# A minibinder on the helical face of a MarR regulator

The surface this minibinder covers is mostly helical, a run of hydrophobic side chains bordered by lysines, arginines and glutamates. It belongs to a MarR family transcriptional regulator from Bacillota. The binder has 92 residues in three helices, and the third makes most of the starting contacts.

Target sequence: MSDLKFKEINLQKGQFTFLTRICENQGTNQIDLSNLLKVDKTTTTKAIQKLIEAGYIEKKRDDIDKRMWRLYPKEKALKTYTFIIEEENRNIQACINNFSEEEKKLVSKLIKKMRKNIENDWKEIKNF

Starting binder: SDSDSRKRFLKILENGIKGAENAMKFIKKLGKKGGGSSSASAAAAVILLSILAAAREAKRELKKSNKDVDIEEIYAAVADKMERYEREIMNS

Co-folded model of the target and the binder:
Amino acid sequence: MSDLKFKEINLQKGQFTFLTRICENQGTNQIDLSNLLKVDKTTTTKAIQKLIEAGYIEKKRDDIDKRMWRLYPKEKALKTYTFIIEEENRNIQACINNFSEEEKKLVSKLIKKMRKNIENDWKEIKNF
Amino acid sequence: SDSDSRKRFLKILENGIKGAENAMKFIKKLGKKGGGSSSASAAAAVILLSILAAAREAKRELKKSNKDVDIEEIYAAVADKMERYEREIMNS
Repeated sequence: MSDLKFKEINLQKGQFTFLTRICENQGTNQIDLSNLLKVDKTTTTKAIQKLIEAGYIEKKRDDIDKRMWRLYPKEKALKTYTFIIEEENRNIQACINNFSEEEKKLVSKLIKKMRKNIENDWKEIKNF
Repeated sequence: SDSDSRKRFLKILENGIKGAENAMKFIKKLGKKGGGSSSASAAAAVILLSILAAAREAKRELKKSNKDVDIEEIYAAVADKMERYEREIMNS
């Protein structure tokens, strides 16, 4: 259990993913977030509402396109993001501390291959 | 249908788990062949095991209850974890 996550305390596991992407892409919108994560707009809308209700993010109408809502992290989200992501990054770096550059490339490539295989099958299910 | 999508996603997770296991075996073979640092092979296996543990937990959650589990959120969490490991490994 090296991966302590605040989302297990206050958030469902899937909602943490939306939180971190909003922190990394401040001012994003629901459509771009759904496309980035390859999930339905309904799923994104539900996750955003739960994050708003829990005080993690806020939604602001776009100044130019009034039909668009932009998503911004509140301080609570940025603090949670920092704790969880910095811990995860430290754990990853500790695991690869003595890796050569070639070993890092190999492991990263294998993980990417696994992710792409899963993504391809997922797209067939969701027609993305 | 949602029931069909759940079954297909469970199969995806099972195949992903098999893929991670095969990747670990491949890395272990490279460590033996090289006669070099087995710690790098072990550390790579630890990273893959962490991803595998997340996938296995997702599989258990899908099997327990339809009402409390969103397959979209599970997919997003697993895919995001893999992508973050990919980036952070190359970030040093």

Nothing here is measured: structures and binding effects alike are computed predictions. Each round mutates the parent, the best design so far. Mutations are always in the binder, and target residues are marked as such.

## The third helix and its neighbours

Round 1 makes Glu72Ile+Tyr75Met+Tyr85Trp. Glu72 pairs with target Lys126 and hydrogen-bonds to the backbone of target Asp40. Tyr75 lies against target Ile118, Glu119 and Trp122, and Tyr85 against target Ile92. The change is predicted to hurt binding. Ile72 loses both polar links and Met75 lets go of target Glu119, which probably outweighs a new hydrogen bond from Trp85 to target Glu88.

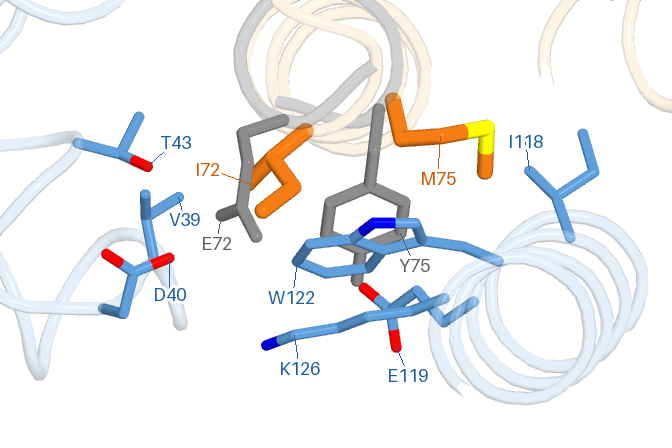
Glu72Ile and Tyr75Met near target Asp40, Trp122 and Lys126, with old side chains gray, new ones orange and target residues blue. Throughout, dashed lines are the polar contacts of just the one model drawn; a bond that most other predictions lack is treated as absent in the text.

Round 2 tries Ala43Lys+Ala44Leu+Glu88Leu. Both alanines rest on target Phe99, while binder Glu88 hydrogen-bonds to target Gln93. With these mutations, the binder is expected to bind less avidly. Lys43 and Leu44 meet target Cys95 and Val107 instead, and the bonds to target Gln93 vanish. Either crowding or the lost bonds could be responsible.

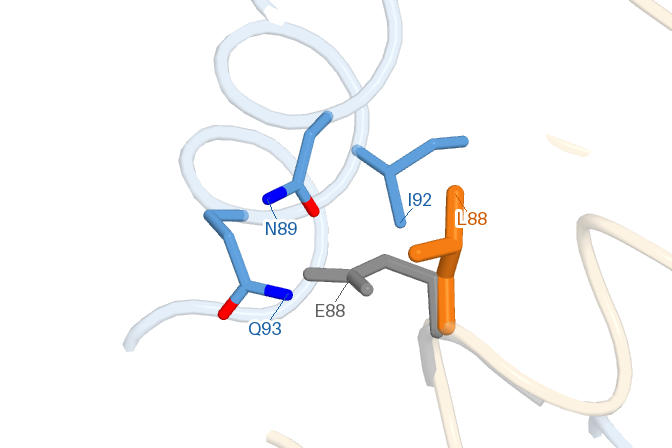
Glu88Leu beside target Asn89, Ile92 and Gln93.

Round 3 is Ala43Ile+Glu86Met. Ala43 touches target Phe99; Glu86 forms a salt bridge with target Arg115 and a backbone hydrogen bond with target Ser108. The variant shows far poorer predicted binding. Ile43 only grazes the phenylalanine, and Met86 stays near target Ser108 and Lys112 without either polar link. The missing carboxylate is a plausible cause, though bulk at 43 may contribute.

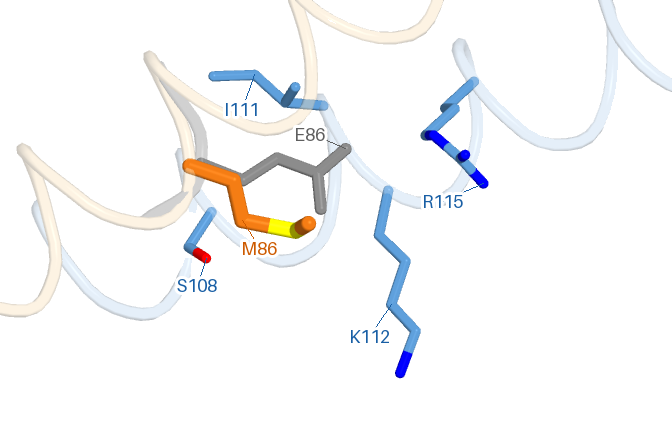
Glu86Met among target Ser108, Ile111, Lys112 and Arg115.

## The middle of the interface

Round 4 makes Ile27Val, where the first helix leans on target Leu110. In this binder, the mutation does not appreciably alter predicted binding. Valine hardly reaches the leucine, suggesting that the extra methyl group contributes little.

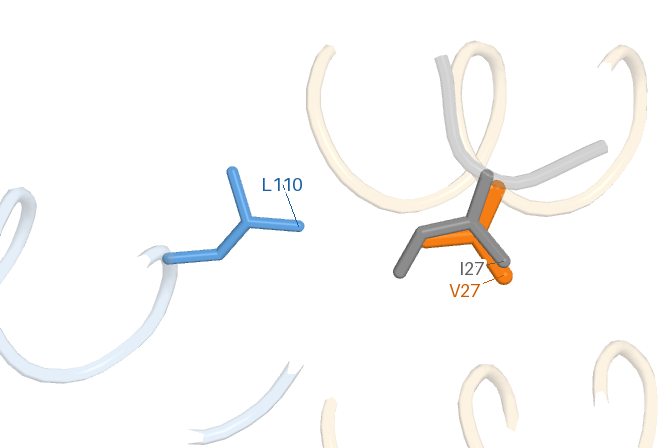
Ile27Val opposite target Leu110.

Round 5 combines Ile51Val+Glu72Asp+Asp80Ser. Ile51 contacts target Ile111, Glu72 links target Asp40 and Lys126, and Asp80 pairs with target Arg21. The variant behaves as an improved binder in the prediction and becomes the parent. Asp72 keeps the polar links that isoleucine lost, while Val51 and Ser80 make only light contact. Nearby, binder Ile47 and Leu48 reach target Ile96 and Ile111, so the shorter side chains may let the helices settle differently.

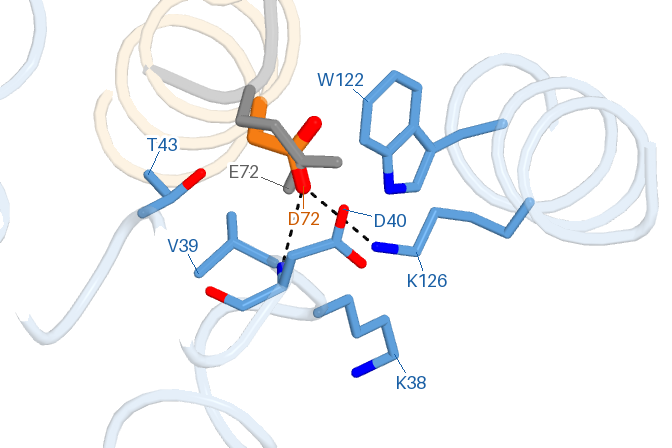
Glu72Asp with target Asp40, Thr43, Trp122 and Lys126.

Round 6 tests Ala43Gly alone, removing the second helix's methyl group that faces target Phe99 there. The change helps modelled binding and is carried forward. Gly43 just brushes target Cys95 and Phe99, and no added contact explains the gain. Glycine usually costs helix stability, so I suspect space is tight here, which would also fit the lysine and isoleucine results.

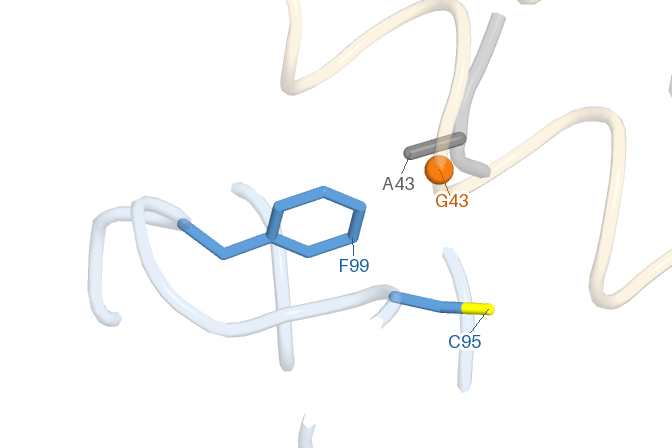
Ala43Gly next to target Cys95 and Phe99.

## The target's arginines

Round 7 brings Glu83Ile+Glu86Lys+Arg87Gln. The old residues form salt bridges with target Arg21, Arg115 and Glu24, respectively. With this set, the prediction is that the binder holds the target less avidly. All three bridges disappear, and Lys86 sits against target Lys112. Poorer charge matching is the likely reason, although no single mutation can be blamed.

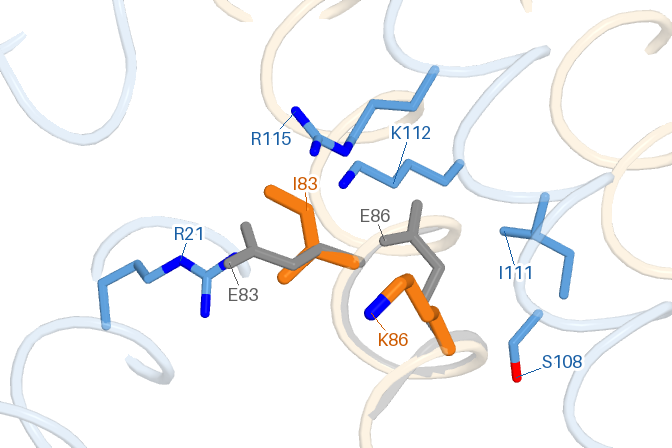
Glu86Lys and Glu83Ile near target Arg21, Lys112 and Arg115.

## The outer edges

Round 8 makes Ser5Asp+Leu10Ile in the first helix. Ser5 skims target Ile125, and Leu10 has no lasting target contact. The variant shows better computed binding and is the new parent. Asp5 now rests more fully on that isoleucine, while Ile10 still has no partner. An acid may suit the start of a helix, but the contacts explain little.

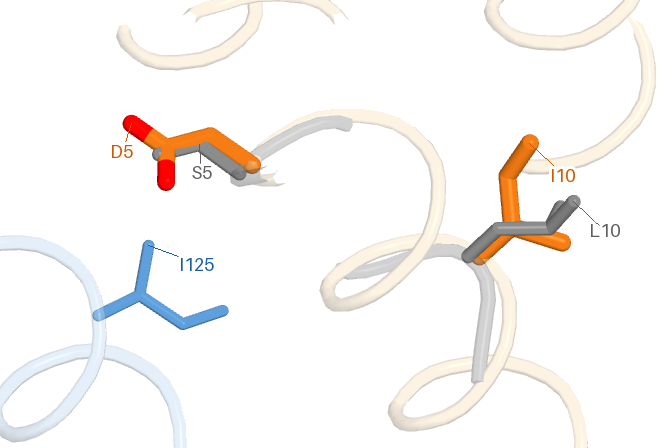
Ser5Asp and Leu10Ile with target Ile125.

Round 9 introduces Gly36Ile+Ala55Leu, in a loop and the second helix, where neither old residue steadily touches the target. In this binder, the pair boosts predicted binding, and both are kept. Ile36 lies against target Glu103, neighbouring Ser37 gains a backbone hydrogen bond to the same glutamate, and Leu55 grazes target Ile118. Drawing the loop into the interface plausibly helps.

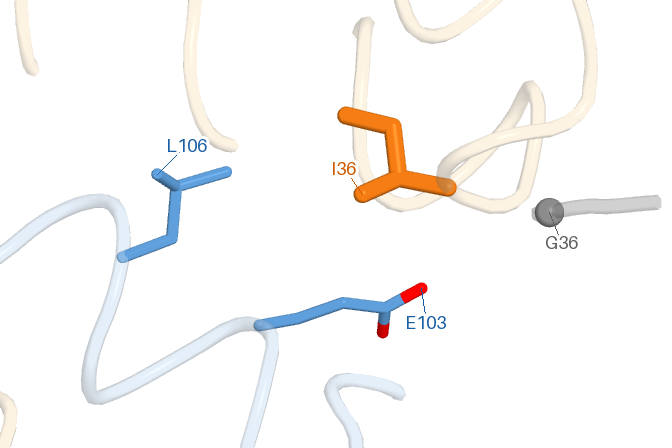
Gly36Ile beside target Glu103 and Leu106.

## Around target Trp122

Round 10 pairs Phe9Leu+Glu88Met. Phe9 sits on target Trp122, and binder Glu88 engages target Asn89, Ile92 and Gln93. The variant is modelled as about equivalent to the parent, which stays. Leu9 still meets the tryptophan. Met88 keeps the packing and the backbone bond to target Gln93, so the side-chain hydrogen bond looks dispensable.

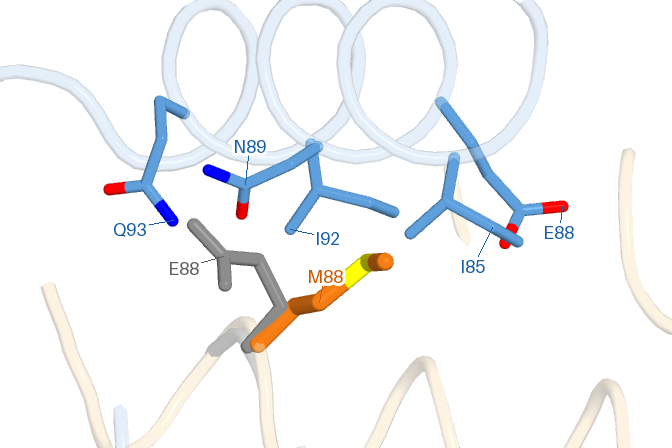
Glu88Met among target Glu88, Asn89, Ile92 and Gln93.

Round 11 tries Phe9Leu+Asp70Asn, changing the same ring on target Trp122 along with a loop residue that hydrogen-bonds to target Thr43. The change is predicted to be neutral and is not kept. Both replacements preserve those contacts, suggesting that neither the aromatic ring nor the charge is essential.

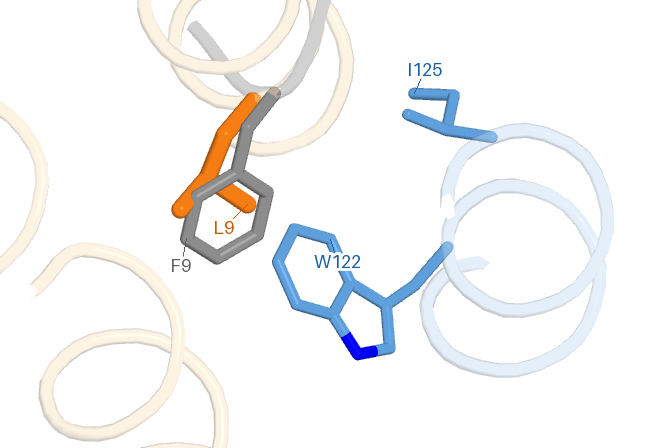
Phe9Leu near target Trp122 and Ile125.

Round 12 makes Ile71Val, at another contact with target Trp122. With it, the binder is expected to bind much as before, and the parent stands. Valine still reaches the ring, which apparently suffices.

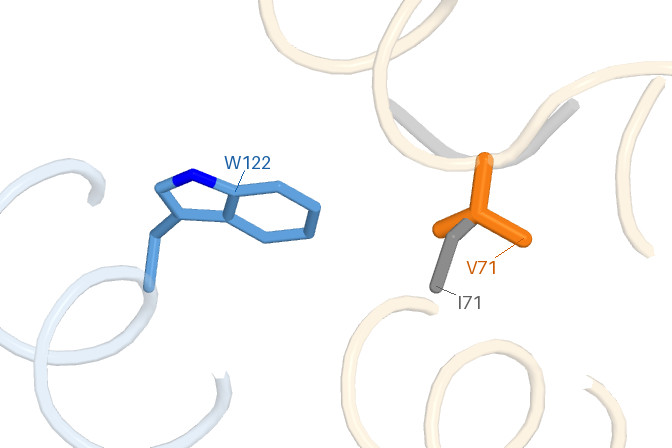
Ile71Val beside target Trp122.

Round 13 combines Gly43Ala+Asp70Ser+Tyr75Asn. Gly43 lies lightly on target Cys95 and Phe99, Asp70 bonds to target Thr43, and Tyr75 spans target Ile118, Glu119 and Trp122. The variant shows poorer predicted binding. Ala43 makes fuller contact, but Ser70 loses the hydrogen bond and Asn75 most of the packing. Each could cost something, since the set reverses a favorable mutation and again removes the broad ring at 75.

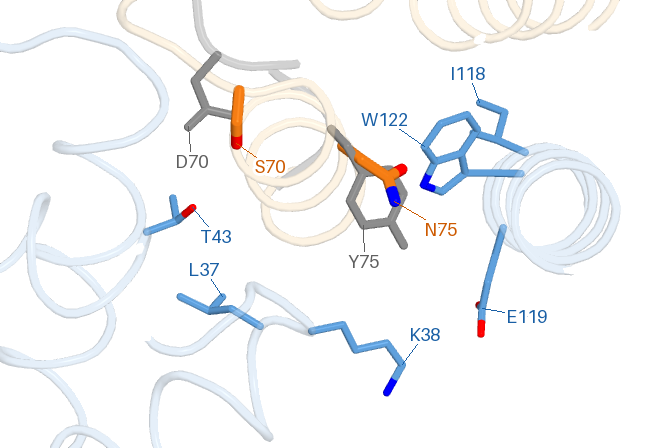
Tyr75Asn and Asp70Ser with target Thr43, Ile118, Glu119 and Trp122.

## Along the target's C-terminal helices

Round 14 makes Ala20Val+Phe26Ile+Ile71Pro. Ala20 scarcely reaches target Met114, Phe26 covers target Leu106 and Leu110, and Ile71 touches target Trp122. In this binder, the set leaves computed binding about the same and is not adopted. Val20 gains contact with the methionine, while Ile26 disengages and Pro71 nearly does. The gain and losses may cancel, or all may be minor.

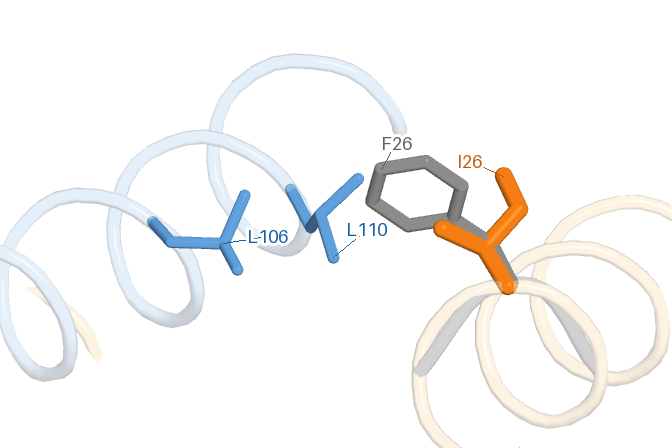
Phe26Ile opposite target Leu106 and Leu110.

Round 15 tests Phe9Tyr+Glu86Asn. Phe9 contacts target Trp122, and Glu86 engages target Ser108, Ile111, Lys112 and Arg115. The variant is predicted to behave as a compromised binder. Tyr9 keeps the tryptophan and adds target Ile125, but Asn86 retains only target Lys112. Every variant lacking Glu86 has fared worse, which points to its polar links, although it is never mutated alone.

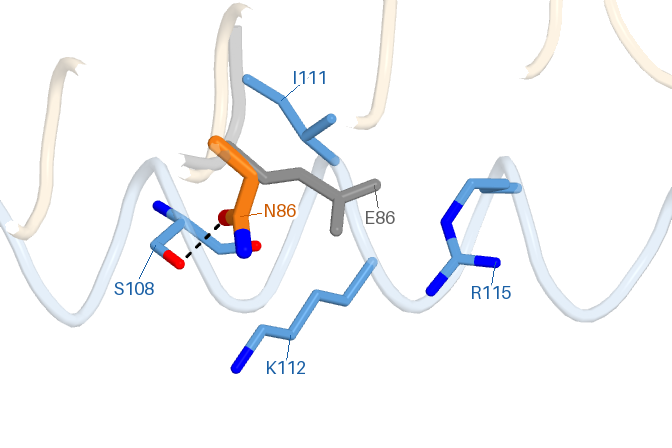
Glu86Asn among target Ser108, Ile111, Lys112 and Arg115.

Round 16 makes Val51Gln+Tyr85Phe. Val51 touches target Ile111, and Tyr85 lies across target Glu88 and Ile92. The change is neutral for modelled binding, so the parent remains. Gln51 merely brushes target Met114, while Phe85 keeps both of the tyrosine's partners, implying that the hydroxyl adds little.

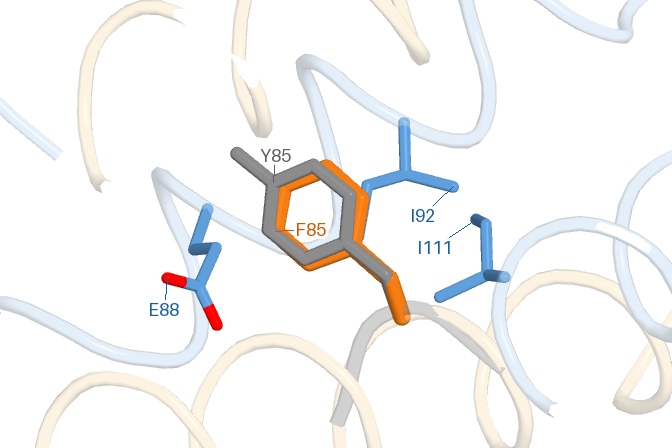
Tyr85Phe with target Glu88, Ile92 and Ile111.

## The whole interface

The best design comes from round 9 and carries Ser5Asp+Leu10Ile+Gly36Ile+Ala43Gly+Ile51Val+Ala55Leu+Glu72Asp+Asp80Ser. It is predicted to bind far better than the starting design, with a confidently modelled interface.

Final binder: SDSDDRKRFIKILENGIKGAENAMKFIKKLGKKGGISSSASAGAAVILLSVLAALREAKRELKKSNKDVDIDEIYAAVASKMERYEREIMNS

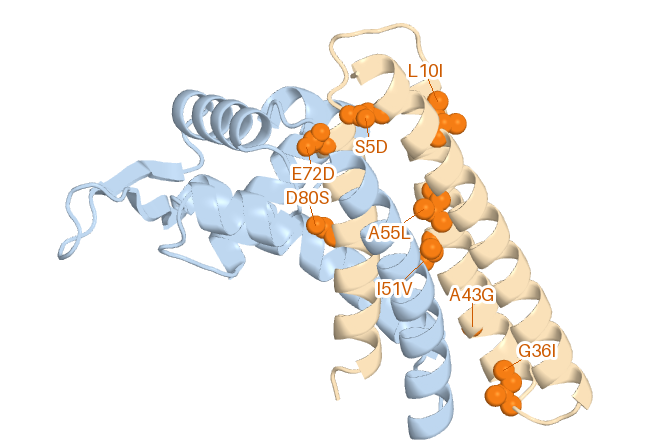
The final complex, with the target pale blue, the binder pale orange and side chains that differ from the start as orange spheres.

The predictions favor a third helix that combines hydrophobic packing with well-placed acids. Binder Tyr75 and Met82 cover the target's stretch from Ile111 to Trp122, and tyrosine or phenylalanine at 85 covers target Ile92. Around them, Asp72 pairs with target Lys126, Glu83 with target Arg21, and Glu86 with target Arg115. Elsewhere, the favored design has glycine at 43 facing target Cys95 and Phe99, the only gain traced to a single mutation. It also extends its edges, with Asp5 on target Ile125 and Ile36 on target Glu103.

There appears to be room for leucine at binder position 9, valine at 27 or 71, asparagine at 70 and methionine at 88. What the predictions argue against, mostly on evidence from combined mutations, is bulk at 43, losing the ring at 75, and giving up the acids at 72 and especially 86.